Side-chain substitutions in an antibody against acylphosphatase

The starting design was an antibody Fv, a pair of heavy and light variable domains, modelled against a helix and the neighbouring strands of acylphosphatase.

Target sequence: MSNQRIRIFVTGRVQGVFFRQTLKTRAIQNDVFGWVKNLKDGRVEAVLEGDEENVSRLIEWAHGGPANAIVEDVEIRNEKYTGEFSKFDVLY

Starting design: VH: EVQLVQSGAEVKKPGSSVKVSCKASGGIFLSSLFSWVRQAPGQGLEWMGGIYLIQDFTNYAQKFQGRVTITADESTSTAYMELSSLRSEDTAVYYCARKINRYYDPESSAWSWGQGTLVTVSS VL: NFMLTQPHSVSESPGKTVTISCTRSSGDIISSNVYWYQQRPGSAPTTVIYRNDERPSGVPDRFSGSIDSSSNSASLTISGLKTEDEADYYCQSRDTTTLVGVFGGGTKLTVL

Structure prediction before any mutation:
């Protein structure tokens, strides 16, 4: 098992569709830590930290998003694992 | 490797319809976004519509709303664009383009283009 | 929906650098990805930049993309120009509300 930290940017019809709340629920279910927020430019940004397989499942889910989302793209940025997060937060 | 092969050139009469196919290979078909783009002789690229297979969502440029239908068939890995009520102004090369929206295939986020299908509308 | 405005044509000498602009008329340029396509005469377009600044395999590193939020524009920069770079170049983005794709009008690059 290896730990991973990934930053994502989600573009499309992704705000106002419960994307952040659903991602938080799935992060908790998959033992993934970090945060998610809406950007003023219309994107959703998240940092996902945890076991590589768990983080990967969450990122794959993000390519479809919740039922009302239309996801055009998910940009993936690998970062160095820190272990700094103990929960998953929706940021405002 | 992602490849898109389109159906051959067509000559159509005004008032008829044309259906162009775009057979895709490589990647996960149902993770695809397809766009249809046309180019009239000597003109730029014009977006017609697209289909998001993950969400089964289709949308069209307002100019083509009511005349264009975009569909896909998973069993043959083929996307289709049908344009009805053809006019001489619809003479163009019609392109399909595909991106794959998946974590495990990050370079697939670049659009791949089909070779184009010339549709000529004349009486 | 918004428009993407490109210069109609640009020209520059071999070995030099050219920048092609793509200005979005309304809404933020960063809200959706910008793609750049090269189209040589008689050929289908090919993608030279995706996701604002990334290159597909096989595209030389002398092609680069950038976003300038202050001017609400994207740019394609081609350094070390070669005669084979002579083509039409299109930017493309998407309206995140309607999900309608928008192409720029295209730029004819001449290498003299």
């Amino acid at each position: 098992m290896s730990n991973q930290r990934i930053r994502i940017f989600v573009t499309g019809r992704v705000q106002g569709v419960f994307f952040r709340q659903t991602l938080k629920t799935r992060a908790i279910q998959n033992d993934v830590f970090g945060w998610v927020k809406n950007l003023k430019d219309g994107r959703v940004e998240a940092v996902l930290e945890g076991d590589e397989e768990n983080v990967s499942r969450l990122i794959e889910w993000a390519h479809g998003g919740p039922a009302n989302a239309i996801v055009e793209d998910v940009e993936i940025r690998n970062e160095k694992y820190t272990g700094e997060f103990s929960k998953f937060d929706v940021l405002y | 490797e992602v490849q898109l092969v389109q159906s051959g050139a067509e000559v159509k009469k005004p008032g008829s319809s044309v259906k162009v196919s775009c057979k895709a290979s490589g990647g996960i078909f149902l993770s695809s976004l397809f766009s249809w783009v046309r180019q009239a002789p000597g003109q730029g690229l014009e977006w017609m519509g697209g289909i998001y297979l993950i969400q089964d969502f289709t949308n069209y440029a307002q100019k083509f709303q009511g005349r264009v239908t975009i569909t896909a068939d998973e069993s043959t890995s083929t996307a289709y664009m049908e344009l009805s009520s053809l006019r001489s102004e619809d003479t163009a090369v019609y392109y399909c383009a595909r991106k794959i929206n998946r974590y495990y295939d990050p370079e697939s986020s670049a659009w791949s283009w089909g070779q184009g299908t010339l549709v000529t509308v004349s009486s | 929906n918004f428009m993407l405005t490109q210069p109609h044509s640009v020209s520059e000498s071999p070995g030099k650098t050219v920048t092609i602009s793509c200005t979005r008329s309304s809404g933020d340029i960063i809200s959706s990805n910008v793609y750049w396509y090269q189209q040589r005469p008689g050929s289908a377009p090919t993608t030279v930049i995706y996701r604002n600044d990334e290159r597909p395999s096989g595209v030389p590193d002398r092609f680069s993309g950038s976003i300038d939020s202050s001017s609400n524009s994207a740019s394609l920069t081609i350094s070390g120009l070669k005669t084979e770079d002579e083509a039409d170049y299109y930017c493309q983005s998407r309206d995140t509300t309607t999900l309608v794709g928008v192409f720029g009008g295209g730029t004819k690059l001449t290498v003299l």

Every structure and binding outcome here came from computation, with nothing measured in an experiment. Residues are numbered sequentially along each chain, without an antibody numbering scheme.

The heavy chain's third binding loop, CDR-H3, lay against the target helix from Ser56 to His63 and reached the strand carrying Val71, Glu72 and Asp73. CDR-H2 gathered around target Ile70. The light chain met the strand's acidic residues, Glu72, Asp73 and Glu75, and touched a target loop at Asp41. Each mutant was compared with the baseline, meaning the best design up to that point.

Light Ser31Trp was predicted to destabilize the complex severely. The serine had rested against target Asp41, and with tryptophan there the antibody could not be placed reliably. A bulky indole may have been too much for a spot so close to the target loop.

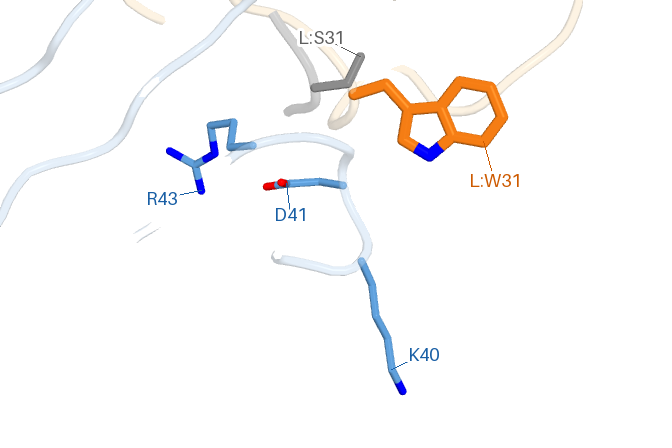
Light Ser31Trp, with the old side chain in gray, the new one in orange, and target Lys40, Asp41 and Arg43 in blue. Here and below, any dashes link polar atoms that lie close in one sampled model; the text counts only contacts that most of the models share.

Light Asn33His was expected to hurt badly. Asparagine had made a hydrogen bond to target Asp73, whereas the mutant had no dependable binding arrangement. Histidine can also donate a hydrogen bond, but its larger ring probably could not reproduce the amide's geometry.

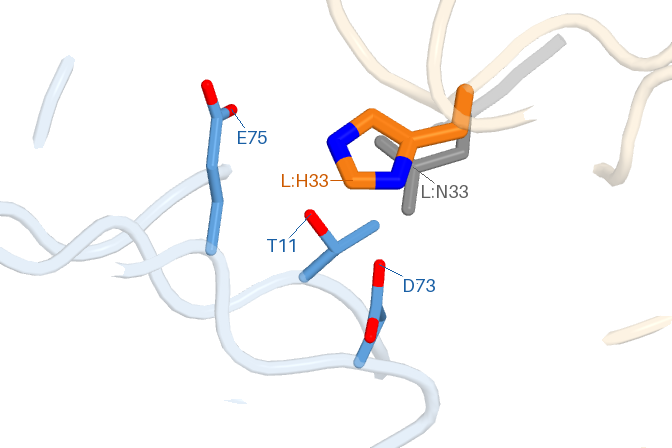
Light Asn33His beside target Thr11, Asp73 and Glu75.

In CDR-H3, heavy Asn101Gln was predicted to destabilize the complex. Asparagine had leaned on target His63 and hydrogen-bonded to the backbone of both His63 and Val71. Glutamine kept only the Val71 bond. Nearby, heavy Tyr103 lost its backbone hydrogen bond to target Glu60, and heavy Tyr104 lost contact with target Ser56, suggesting that the extra methylene nudged the loop away from the helix.

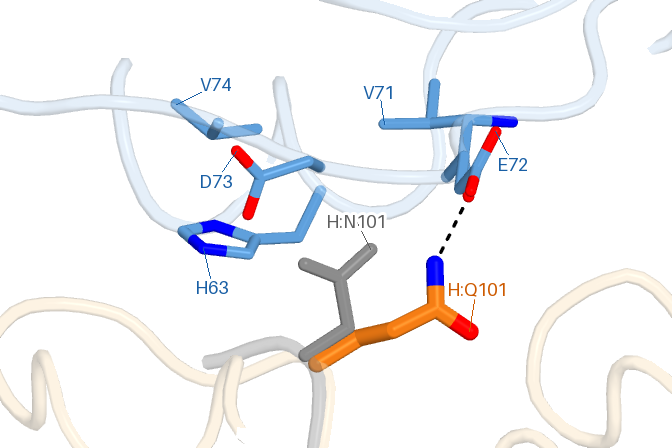
Heavy Asn101Gln with target His63 and the strand from Val71 to Val74.

Heavy Gln55Asn was expected to hurt a great deal. Glutamine had reached the backbone of target Gly64 with a hydrogen bond while lying against Ile70. The mutant gave no trustworthy pose, plausibly because the same amide on a shorter stem fell short of that backbone.

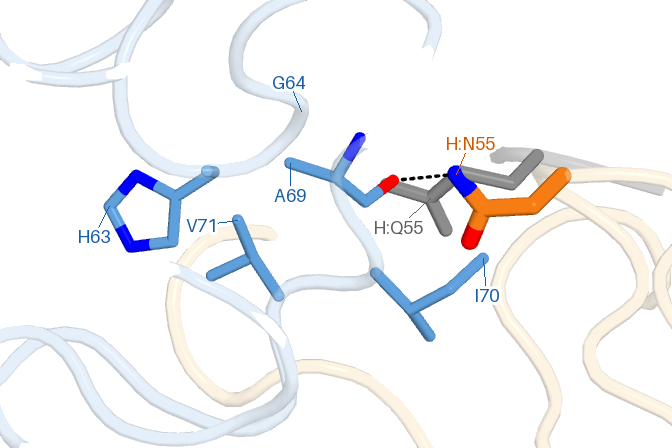
Heavy Gln55Asn near target His63, Gly64 and Ile70.

With heavy Tyr103His, the prediction was a strongly destabilized complex. Tyrosine had nestled among target Ser56, Ile59, Glu60, His63 and Ile76, bridging helix and strand. The smaller, more polar histidine likely filled this partly hydrophobic surface poorly, though its placement was too uncertain to confirm that.

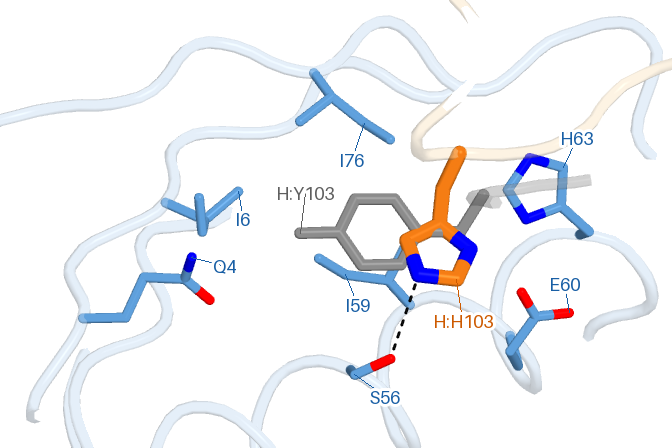
Heavy Tyr103His among target Ser56, Ile59, Glu60, His63 and Ile76.

Heavy Thr58Ile was predicted to hurt severely. This CDR-H2 threonine had no consistent contact with the target, and the mutant lacked a reliable pose, so the contacts did not explain the result.

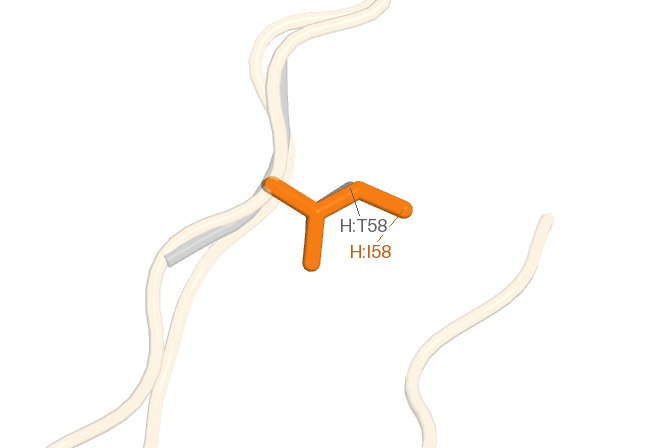
Heavy Thr58Ile laid onto the baseline pose, with no target residue near enough to draw.

Light Arg51Asn was predicted to destabilize the complex greatly. Arginine had formed a salt bridge with target Asp73 and lain alongside Glu75. A short, neutral asparagine offers neither that reach nor that charge, which may be why no convincing pose emerged.

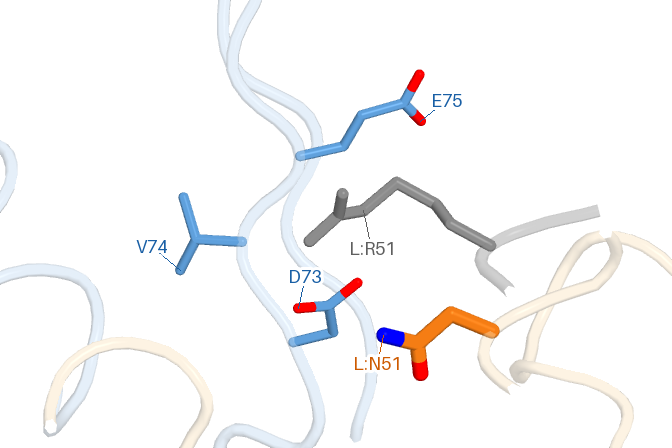
Light Arg51Asn facing target Asp73, Val74 and Glu75.

At the same position, light Arg51Glu was also expected to hurt badly. It put a negative charge in place of the salt-bridge partner of target Asp73, and the binding arrangement again became uncertain. Repulsion may have contributed, but since neutral asparagine also fared poorly, loss of the arginine was the simpler explanation.

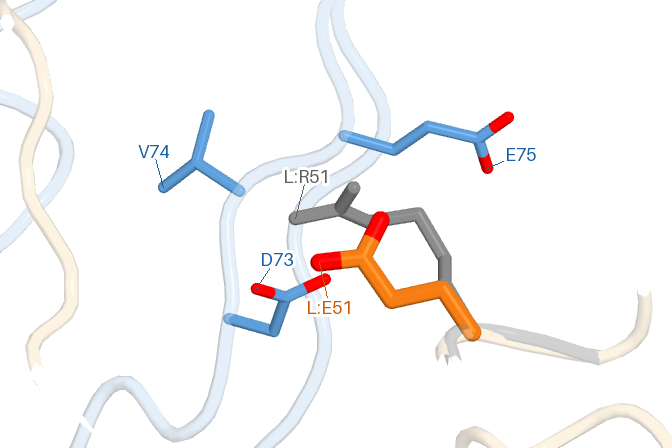
Light Arg51Glu laid onto the baseline pose beside target Asp73, Val74 and Glu75.

Light Asp28Ile brought a large predicted destabilization. The aspartate had only grazed target Asp41, too little to explain why the mutant could not be positioned with confidence. An effect on the shape of CDR-L1 was possible.

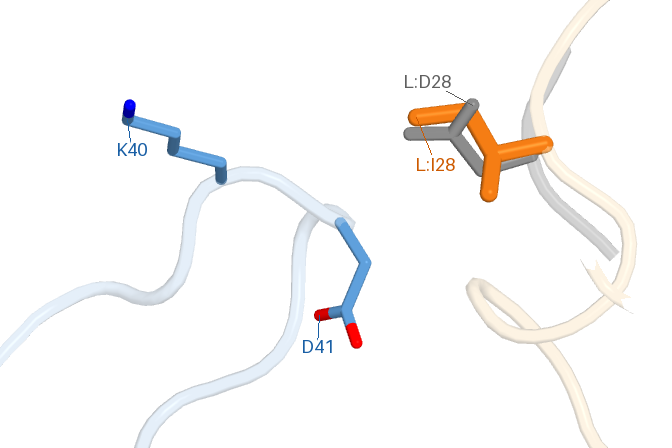
Light Asp28Ile near target Lys40 and Asp41.

Heavy Arg102Ser was predicted to stabilize the complex. Arginine's salt bridge with target Glu60 gave way to a hydrogen bond from serine, and heavy Tyr52 gained contact with target Glu72. Exposed salt bridges often contribute little, and a small hydroxyl may have engaged Glu60 without the cost of pinning down a long, flexible side chain. This mutant became the baseline.

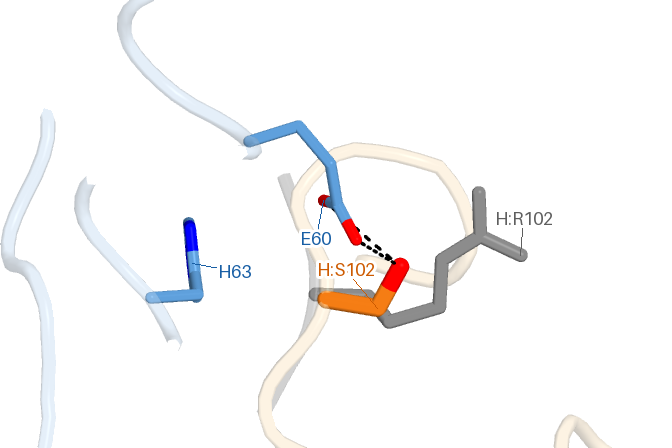
Heavy Arg102Ser beside target Glu60 and His63.

On that background, light Arg94Lys was expected to hurt severely. Arginine had lain against target Glu72 and formed a salt bridge with it. Lysine preserved the charge yet yielded no reliable pose, which suggested that the reach or flat shape of the guanidinium group mattered.

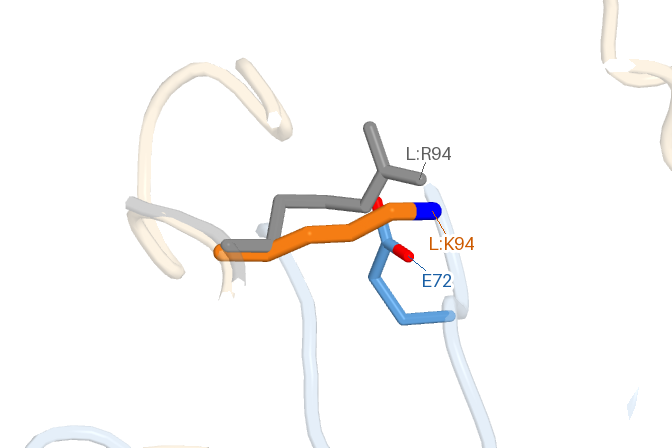
Light Arg94Lys laid onto the baseline pose next to target Glu72.

Light Ile30Arg was expected to help. In the baseline, isoleucine had touched target Asp41 and Arg43, with a backbone hydrogen bond to the latter. Arginine kept that bond, although it brought a positive charge close to target Arg43. Light Ser32 gained a hydrogen bond to target Glu72, while heavy Tyr52 and Tyr103 lost their packing against target Glu72 and Glu60, respectively. These mixed changes did not clearly explain the gain. The substitution joined heavy Arg102Ser in the baseline.

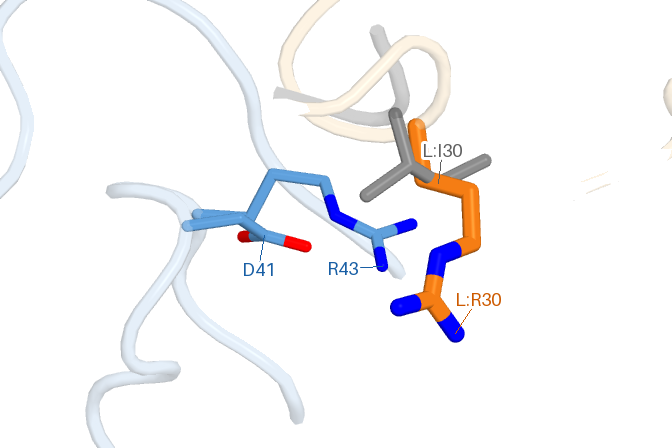
Light Ile30Arg with target Asp41 and Arg43.

Heavy Lys99Arg was predicted to destabilize the complex sharply. Like lysine, arginine hydrogen-bonded to the backbone of target Glu72 and formed a salt bridge with Asp73. However, heavy Asn101 traded its bond to the backbone of target Glu72 for one to that of His63, and heavy Ser102 lost its bond to target Glu60. The bulkier group may have disturbed CDR-H3, though these shifts seemed modest for so large a penalty.

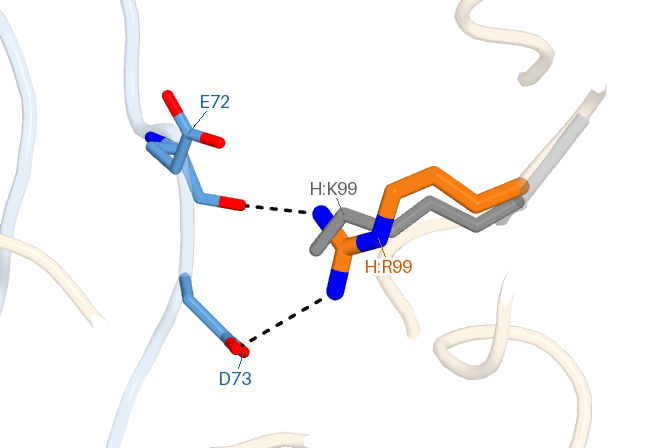
Heavy Lys99Arg against target Glu72 and Asp73.

In CDR-H1, heavy Leu33Ile was predicted to stabilize the complex. Leucine had only brushed target Val71 and Glu72, whereas isoleucine settled against Glu72. Heavy Ile54 also gained contact with target His63, although light Arg30 lost its backbone hydrogen bond to target Arg43. Branching closer to the backbone apparently gave a better fit at the same size, and the substitution was carried forward.

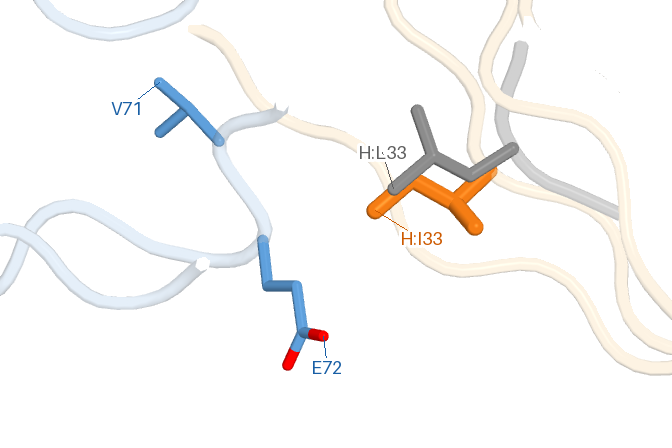
Heavy Leu33Ile beside target Val71 and Glu72.

Heavy Asn101Leu was expected to hurt. In this baseline, asparagine had touched target His63 and hydrogen-bonded to the backbone of Val71 and Glu72. Leucine touched the same residues but could not make those bonds. Heavy Ile33 and Ile54 also lost their target contacts. A new salt bridge from heavy Lys99 to target Glu72 did not compensate, nor did the separation of light Glu54 from the like-charged target Glu75. Together with the glutamine mutant, this suggested that the position needed both an amide and a short reach.

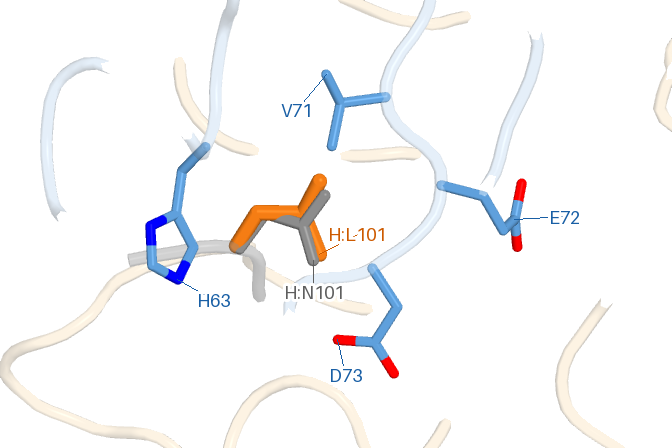
Heavy Asn101Leu with target His63, Val71, Glu72 and Asp73.

The best design overall combined heavy Arg102Ser, light Ile30Arg and heavy Leu33Ile, and was predicted to form a far more stable complex than the starting design.

Final design: VH: EVQLVQSGAEVKKPGSSVKVSCKASGGIFLSSIFSWVRQAPGQGLEWMGGIYLIQDFTNYAQKFQGRVTITADESTSTAYMELSSLRSEDTAVYYCARKINSYYDPESSAWSWGQGTLVTVSS VL: NFMLTQPHSVSESPGKTVTISCTRSSGDIRSSNVYWYQQRPGSAPTTVIYRNDERPSGVPDRFSGSIDSSSNSASLTISGLKTEDEADYYCQSRDTTTLVGVFGGGTKLTVL

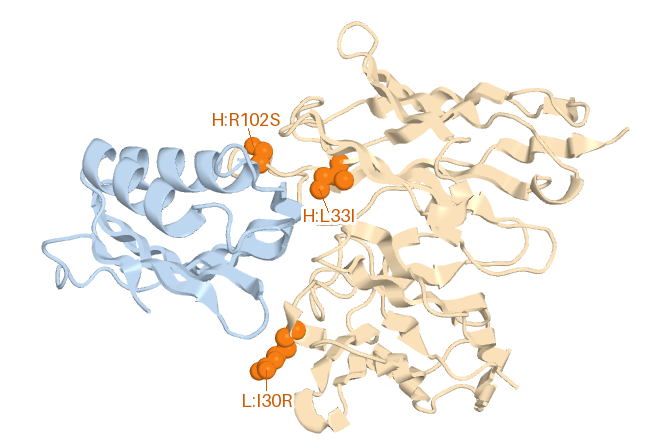
The whole final complex, with the target in pale blue, the antibody in pale orange and the side chains that differ from the start as orange spheres.

For this target, the predictions favored a binder that met the acidic strand around Glu72 and Asp73 with particular partners: lysine at heavy 99, arginine at light 51 and 94, and asparagine at light 33. The target's backbone was best served by amides of matching length, asparagine at heavy 101 and glutamine at heavy 55, while the surface between helix and strand suited a large aromatic tyrosine at heavy 103. Around that core, the predictions preferred a small hydrogen-bonding serine at heavy 102, a beta-branched isoleucine at heavy 33 and, for less clear reasons, arginine at light 30.

They disfavored bulk at light 31, loss of the positive charge at light 51, and isoleucine in place of the polar residues at heavy 58 and light 28, even though those made little or no target contact. They also argued against treating lysine and arginine, or asparagine and glutamine, as interchangeable in the core, where length and shape appeared to matter alongside charge and polarity.